# Nanobody substitutions against a Bacteroidales protein

The target was the dinitrogenase iron-molybdenum cofactor biosynthesis domain-containing protein from Bacteroidales.

Target sequence: MYRIAIASSNGENVDLHFAQAASFLIYEITKDGVDFIDDRPVVLPEKEHVHNEENMDAVIELLNDCVAVFVLKIGMRSSRQLYARGLKSFEVSYPLHHIFRTLVDNLQRGKIKVL

Starting nanobody (VHH), numbered sequentially along the chain: QVQLVESGGGPVEAGGSLRLSCAASGRISDEAVMAWFRQAPGKEREFLSVLTWDGVFRSIADSVKGRFTMSRDPAKITVYLQMNGLKPEDTAVYYCAAVNSPRYKYYNGESFYKDWGQGTQVTVSS

Modelled complex:
Amino acid sequence: MYRIAIASSNGENVDLHFAQAASFLIYEITKDGVDFIDDRPVVLPEKEHVHNEENMDAVIELLNDCVAVFVLKIGMRSSRQLYARGLKSFEVSYPLHHIFRTLVDNLQRGKIKVL
Amino acid sequence: QVQLVESGGGPVEAGGSLRLSCAASGRISDEAVMAWFRQAPGKEREFLSVLTWDGVFRSIADSVKGRFTMSRDPAKITVYLQMNGLKPEDTAVYYCAAVNSPRYKYYNGESFYKDWGQGTQVTVSS
């Protein structure tokens, strides 16, 4: 089993850019299905207008139990920084249901890799 | 859109078990979200458990985790709530709810669901 983070405003579609996501939805993926873990807000410094790419250490710590993050868009620099710290990023616009079905099916087939 | 009929409630002694059924009729999509709620006297309706009809998503409230289990039988178009280790505080009317549009956030709010059953009474004696 493993955990993923999703940038979604409503839990229906991936609809948020990495830079602008105020929180991430955390799901645990098992061969038996998907469980919702929590909604994790990005805790910003006292500075206003601090974006996720400016706060990468905070985001990495926030998502330290996750193996992947699904976002609508992410910059190459941010994606590389996440990858260097063991967090794969995926740009998708799929419904969450599609993502979950794919990931559960992969686990049931013995594929450990996310997508 | 979806008609829901709960059954299986009744009196039970503390420590006992019950299995509630919710028979569904009408159009149910593979992505339909089905849930169990309960309402004790004088309290707000409480979320218990949810699953999607295709089995991909499921969740259970912490208050009943380890004691209650939700399942489905596609052949009978029915969902179940298996309740074990029942306590007097589990006394409530239990409701089945459904909506054909999946969301994987807000599913624990009663306003998310469009179709509701009439409820079935569970009474746990000490």

All structures and binding effects described here came from computation rather than measurement.

## Variant 1: p.Tyr106Phe

The predicted interaction of the p.Tyr106Phe variant was about as strong as that of the starting design, which remained the reference. In CDR3, Tyr106 had rested against target Asn10. Phenylalanine, which lacks the hydroxyl, only grazed that residue, and binder Lys105 lost its own contact with it, apparently at little cost.

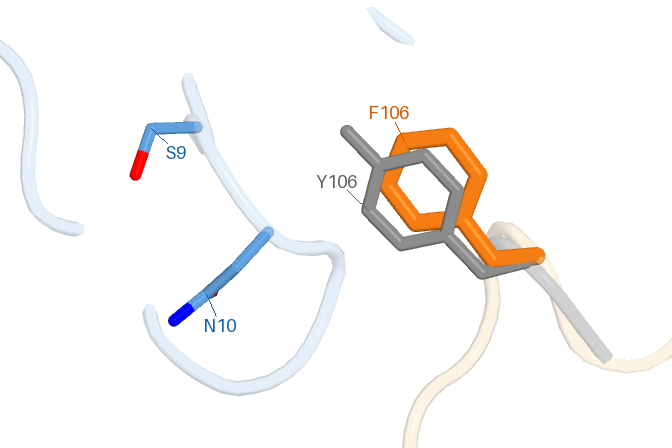
Binder p.Tyr106Phe, with the old side chain in gray, the new one in orange, and target Ser9 and Asn10 in blue. In every panel, a dashed line is a polar contact in that particular model; the text follows the consensus of the predictions, so the two can differ.

## Variant 2: p.Asp54Glu

The p.Asp54Glu substitution reduced predicted affinity and was dropped. In CDR2, Asp54 had formed a hydrogen bond to His97 and a salt bridge with Arg101, both on a target helix. The variant could not be modelled reliably, so its contacts were unknown. Since glutamate keeps the charge, its extra length may have been the problem.

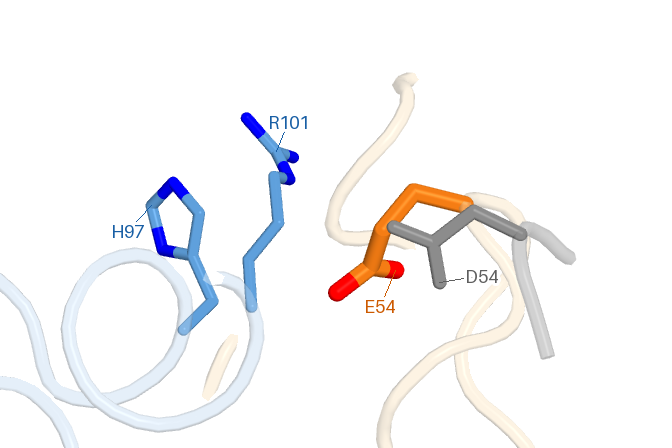
Binder p.Asp54Glu with target His97 and Arg101.

## Variant 3: p.Tyr107Phe

With p.Tyr107Phe on the binder, predicted affinity increased greatly, and this variant became the reference. Both the old and new CDR3 rings lay against target Phe36, a nonpolar partner that may suit a ring without a hydroxyl. In CDR2, binder Phe57 gained contact with target Asp35, and binder Arg58 gained hydrogen bonds to target Thr30 and the Val34 backbone, so part of the benefit may have been indirect.

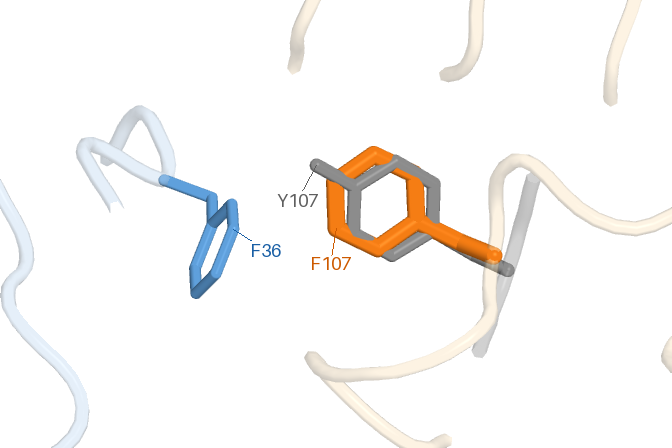
Binder p.Tyr107Phe beside target Phe36.

## Variant 4: p.Tyr104Ile

Within CDR3, p.Tyr104Ile strongly disfavored predicted binding and was not kept. Tyr104 had nestled among target Tyr27, Leu96, His97 and Phe100 and hydrogen-bonded to His97, while its backbone bonded to target Gly11 and Tyr27. No trustworthy placement emerged for isoleucine. A shorter, branched side chain probably could not replace the broad ring and its polar tip.

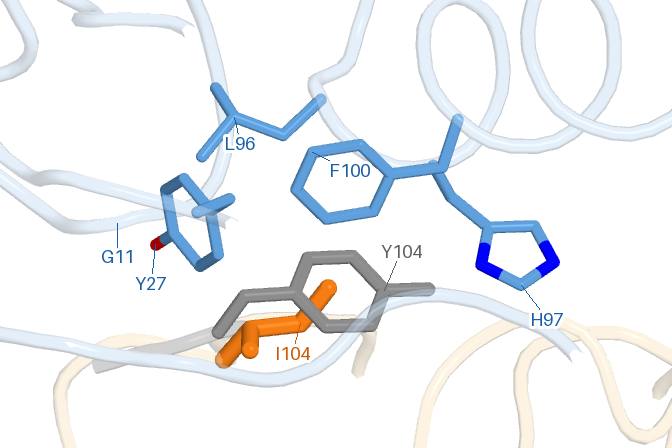
Binder p.Tyr104Ile with target Gly11, Tyr27, Leu96, His97 and Phe100.

## Variant 5: p.Asp54Asn

The modelled interaction of the p.Asp54Asn variant was far weaker than that of the reference, which was retained. Asparagine, similar in size but uncharged, lost the hydrogen bond to target His97 and only brushed target Arg101. Nearby contacts shifted, and binder Arg58 gained a salt bridge with target Asp35, which apparently did not make up for the one lost at position 54.

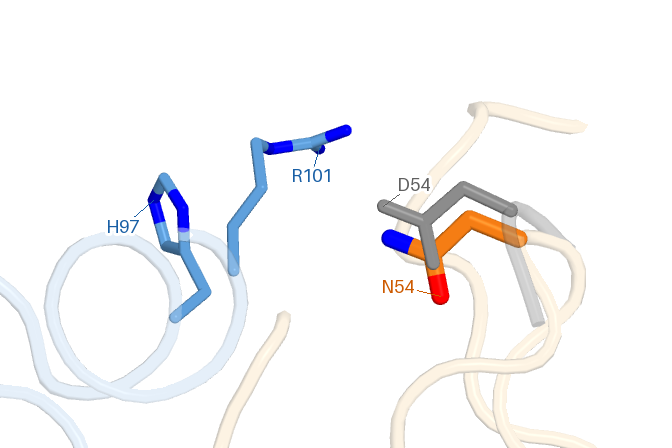
Binder p.Asp54Asn with target His97 and Arg101.

## Variant 6: p.Tyr104His

The p.Tyr104His substitution lowered computed affinity and was set aside. Histidine kept all of tyrosine's partners and added a hydrogen bond to the target Gly11 backbone, so its own contacts did not explain the decline. The smaller, more polar ring may have suited this largely hydrophobic pocket less well. CDR2 also traded contacts, with losses including a hydrogen bond from binder Ser59 to target Asp35.

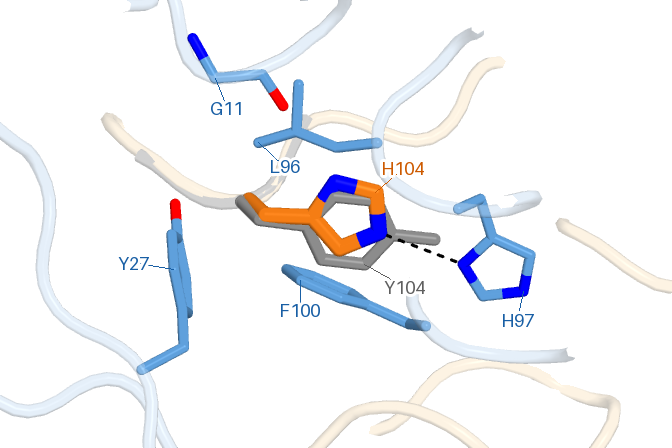
Binder p.Tyr104His among target Gly11, Tyr27, Leu96, His97 and Phe100.

## Variant 7: p.Arg58Lys

With p.Arg58Lys in CDR2, predicted affinity roughly matched the reference, which stayed unchanged. Lysine gave up arginine's hydrogen bond to target Thr30 and its packing against Asp32 and Gly33. It bonded to the target Asp32 backbone instead and kept the main-chain pairing with target Val34, which may have mattered more than the particular side-chain contacts.

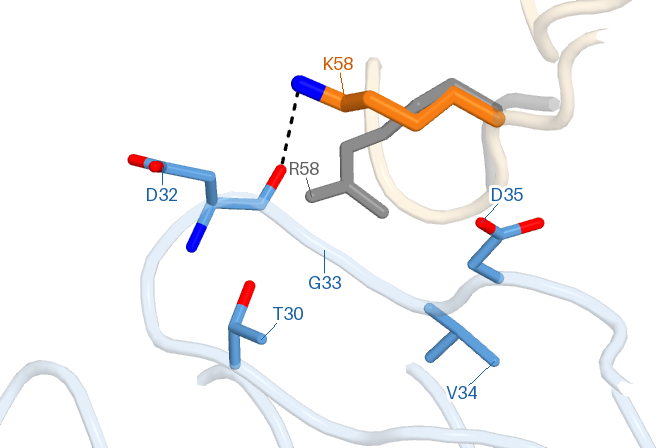
Binder p.Arg58Lys with target Thr30, Asp32, Gly33, Val34 and Asp35.

## Variant 8: p.Arg103Ser

In CDR3, p.Arg103Ser favored predicted binding and joined p.Tyr107Phe in the reference. Arginine had leaned on target Glu12, whereas serine hydrogen-bonded to the backbone of target Asn10. Binder Lys105 also gained a bond to the target Ser9 backbone. A small polar residue plausibly let CDR3 fit this target loop better, outweighing some contacts lost in CDR2.

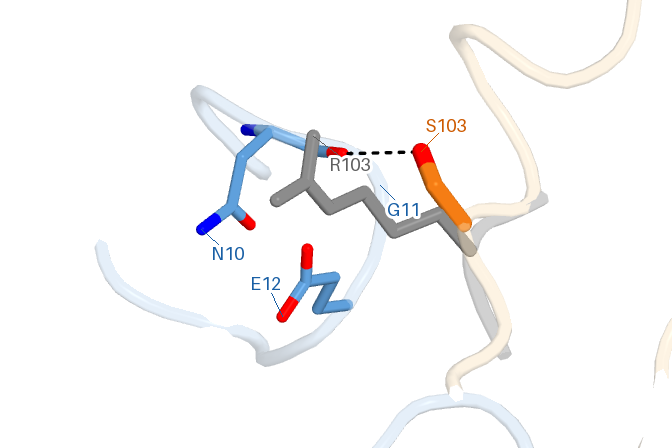
Binder p.Arg103Ser beside target Asn10, Gly11 and Glu12.

## Variant 9: p.Tyr104Asn

The p.Tyr104Asn variant lost a great deal of predicted binding strength against the reference and was discarded. Asparagine preserved the backbone bonds to target Gly11 and Tyr27 and still touched Tyr27 and Phe100, but no longer reached target Leu96 or His97. Holding the backbone in place seemed insufficient without a ring to fill the pocket.

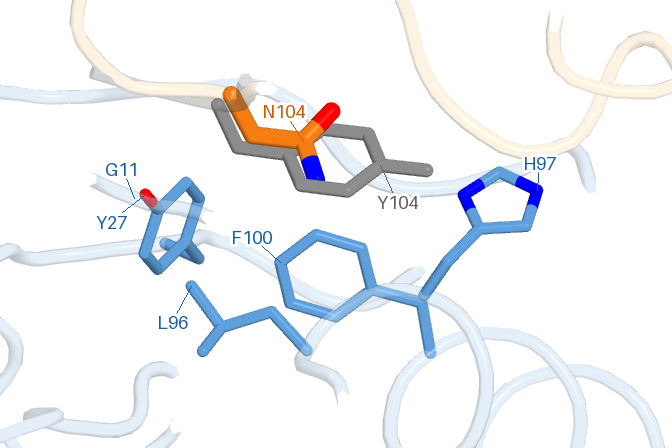
Binder p.Tyr104Asn with target Gly11, Tyr27, Leu96, His97 and Phe100.

## Variant 10: p.Asp54His

The p.Asp54His substitution sharply reduced predicted affinity, so aspartate stayed. Histidine, bulkier and without a negative charge, made only glancing contact with target His97 and Arg101 in place of the hydrogen bond and salt bridge. The disturbance appeared to spread: binder Tyr104 lost its hydrogen bond to target His97, and binder Arg58 its contacts with target Thr30 and Gly33.

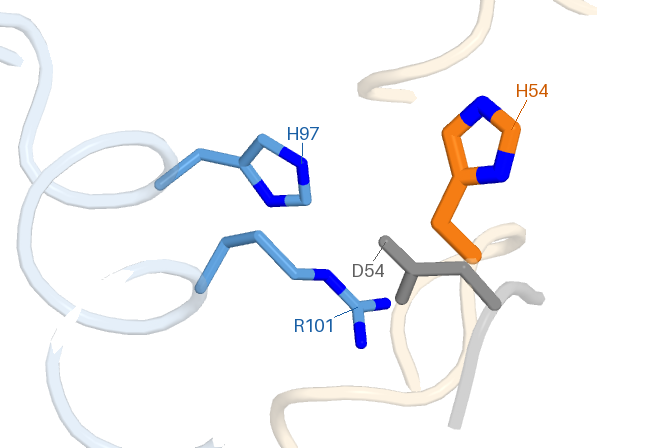
Binder p.Asp54His with target His97 and Arg101.

## Variant 11: p.Val33Leu

With p.Val33Leu in CDR1, computed affinity rose above the reference, and the substitution was carried forward. Neither valine nor leucine made lasting contact with the target, but binder Phe57 gained packing against target Phe100. The larger side chain may have acted from within the nanobody by adjusting how its loops sat.

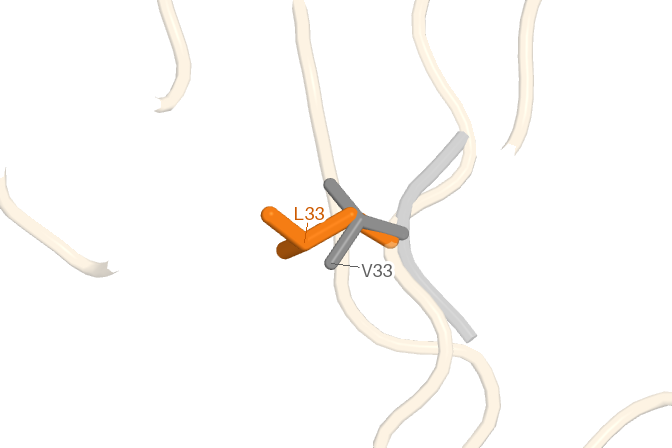
Binder p.Val33Leu, with no target residue near enough to be drawn.

## Variant 12: p.Thr52Ile

Within CDR2, p.Thr52Ile disfavored modelled binding and was not adopted. Both threonine and isoleucine lay against target His97. Binder Asp54 gained packing on that histidine and binder Val56 reached target Val104, so the contacts did not account for the loss. A small polar side chain may simply have fitted better here.

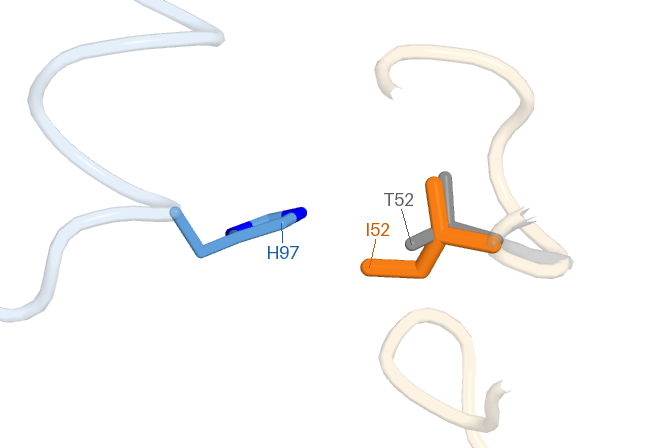
Binder p.Thr52Ile beside target His97.

## Variant 13: p.Tyr106Phe

Made on the updated reference, the p.Tyr106Phe variant kept about the same predicted binding strength and was not carried forward. This time phenylalanine packed against target Asn10 as tyrosine had. The hydroxyl appeared dispensable in both backgrounds.

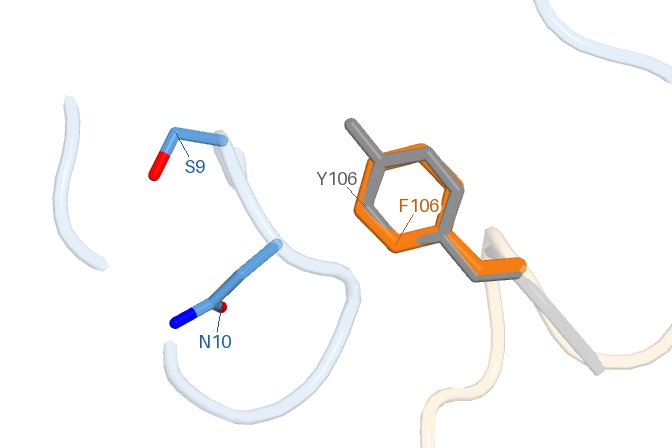
Binder p.Tyr106Phe with target Ser9 and Asn10.

## Variant 14: p.Arg58Lys

The p.Arg58Lys substitution was again about neutral for predicted affinity, and arginine stayed. By now Arg58 also formed a salt bridge with target Asp35. Lysine lost this, along with the packing and the bond to target Thr30, but kept the bonds to the target Asp32 and Val34 backbones. Binder Phe57 and Ser59 picked up contacts with target Asp35, possibly compensating.

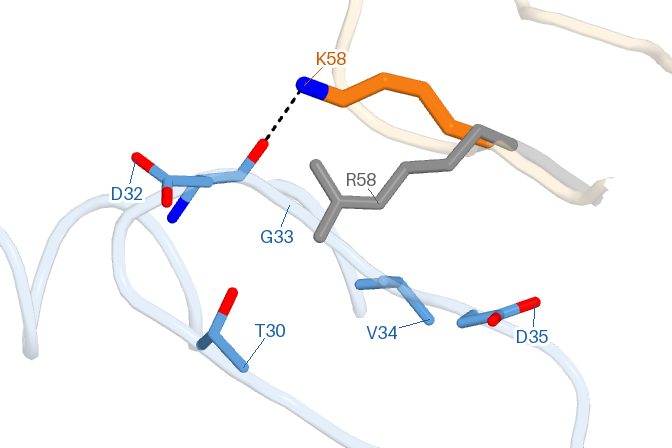
Binder p.Arg58Lys with target Thr30, Asp32, Gly33, Val34 and Asp35.

## Variant 15: p.Glu31Asp

With p.Glu31Asp in CDR1, expected affinity was about level with the reference, which was retained. Both acidic side chains rested on target His97, suggesting that this contact did not need glutamate's extra reach.

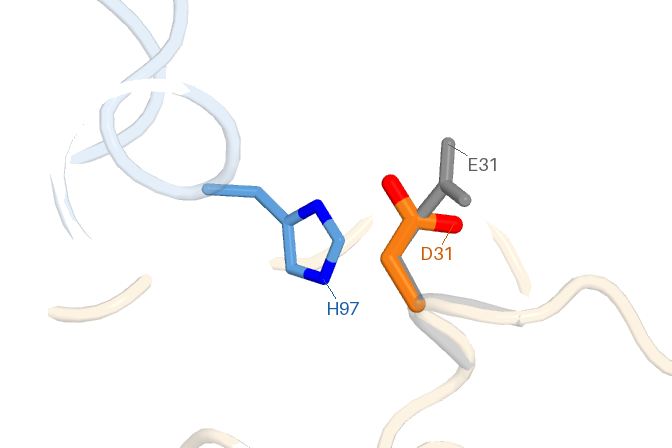
Binder p.Glu31Asp beside target His97.

## Variant 16: p.Gly109Arg

In CDR3, p.Gly109Arg had little influence on predicted binding and was not kept. Neither residue engaged the target consistently, which probably explained why so large a change in size and charge was tolerated.

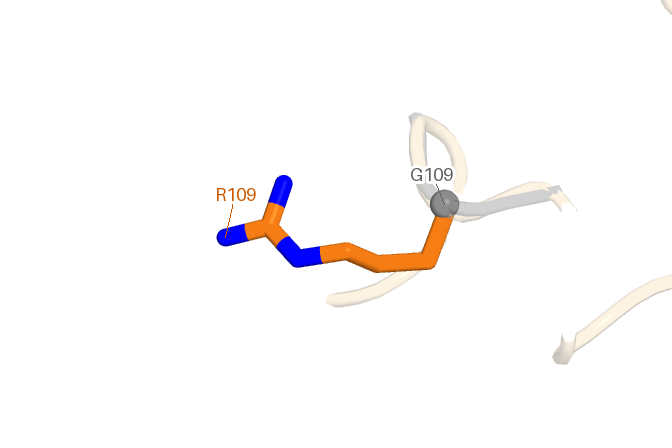
Binder p.Gly109Arg, with no target residue near enough to be drawn.

## Final design: p.Val33Leu, p.Arg103Ser and p.Tyr107Phe

The best design carried these three substitutions. It was predicted to bind far better than the starting nanobody, and its interface was modelled with confidence.

Final sequence: QVQLVESGGGPVEAGGSLRLSCAASGRISDEALMAWFRQAPGKEREFLSVLTWDGVFRSIADSVKGRFTMSRDPAKITVYLQMNGLKPEDTAVYYCAAVNSPSYKYFNGESFYKDWGQGTQVTVSS

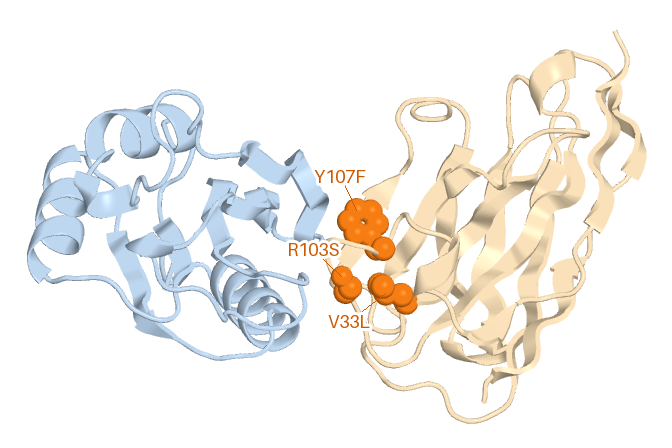
The whole final complex, with the target in pale blue, the binder in pale orange, and binder Leu33, Ser103 and Phe107 as orange spheres.

## What the predictions favored for this target

Of the positions varied, binder Asp54 and Tyr104 appeared to carry the interface. Position 54 favored a short acidic side chain facing target His97 and Arg101: lengthening it hurt, and both replacements without the negative charge hurt greatly. Position 104 favored a large aromatic ring among target Tyr27, Leu96, His97 and Phe100, with histidine worse and isoleucine and asparagine far worse. In the models, binder Val56 and Arg58 also paired with the backbone of target Val34, and binder Phe57 supplied hydrophobic packing, although positions 56 and 57 were never varied.

The predicted gains came from phenylalanine at 107 against target Phe36, a small hydrogen-bonding serine at 103 beside the target Asn10 loop, and leucine at 33, which had no stable target contact. Conservative substitutions at binder positions 31, 58 and 106, and arginine at 109, made little difference. The predictions argued against replacing binder Asp54, shrinking or removing the ring of binder Tyr104, and exchanging binder Thr52 for the bulkier, nonpolar isoleucine.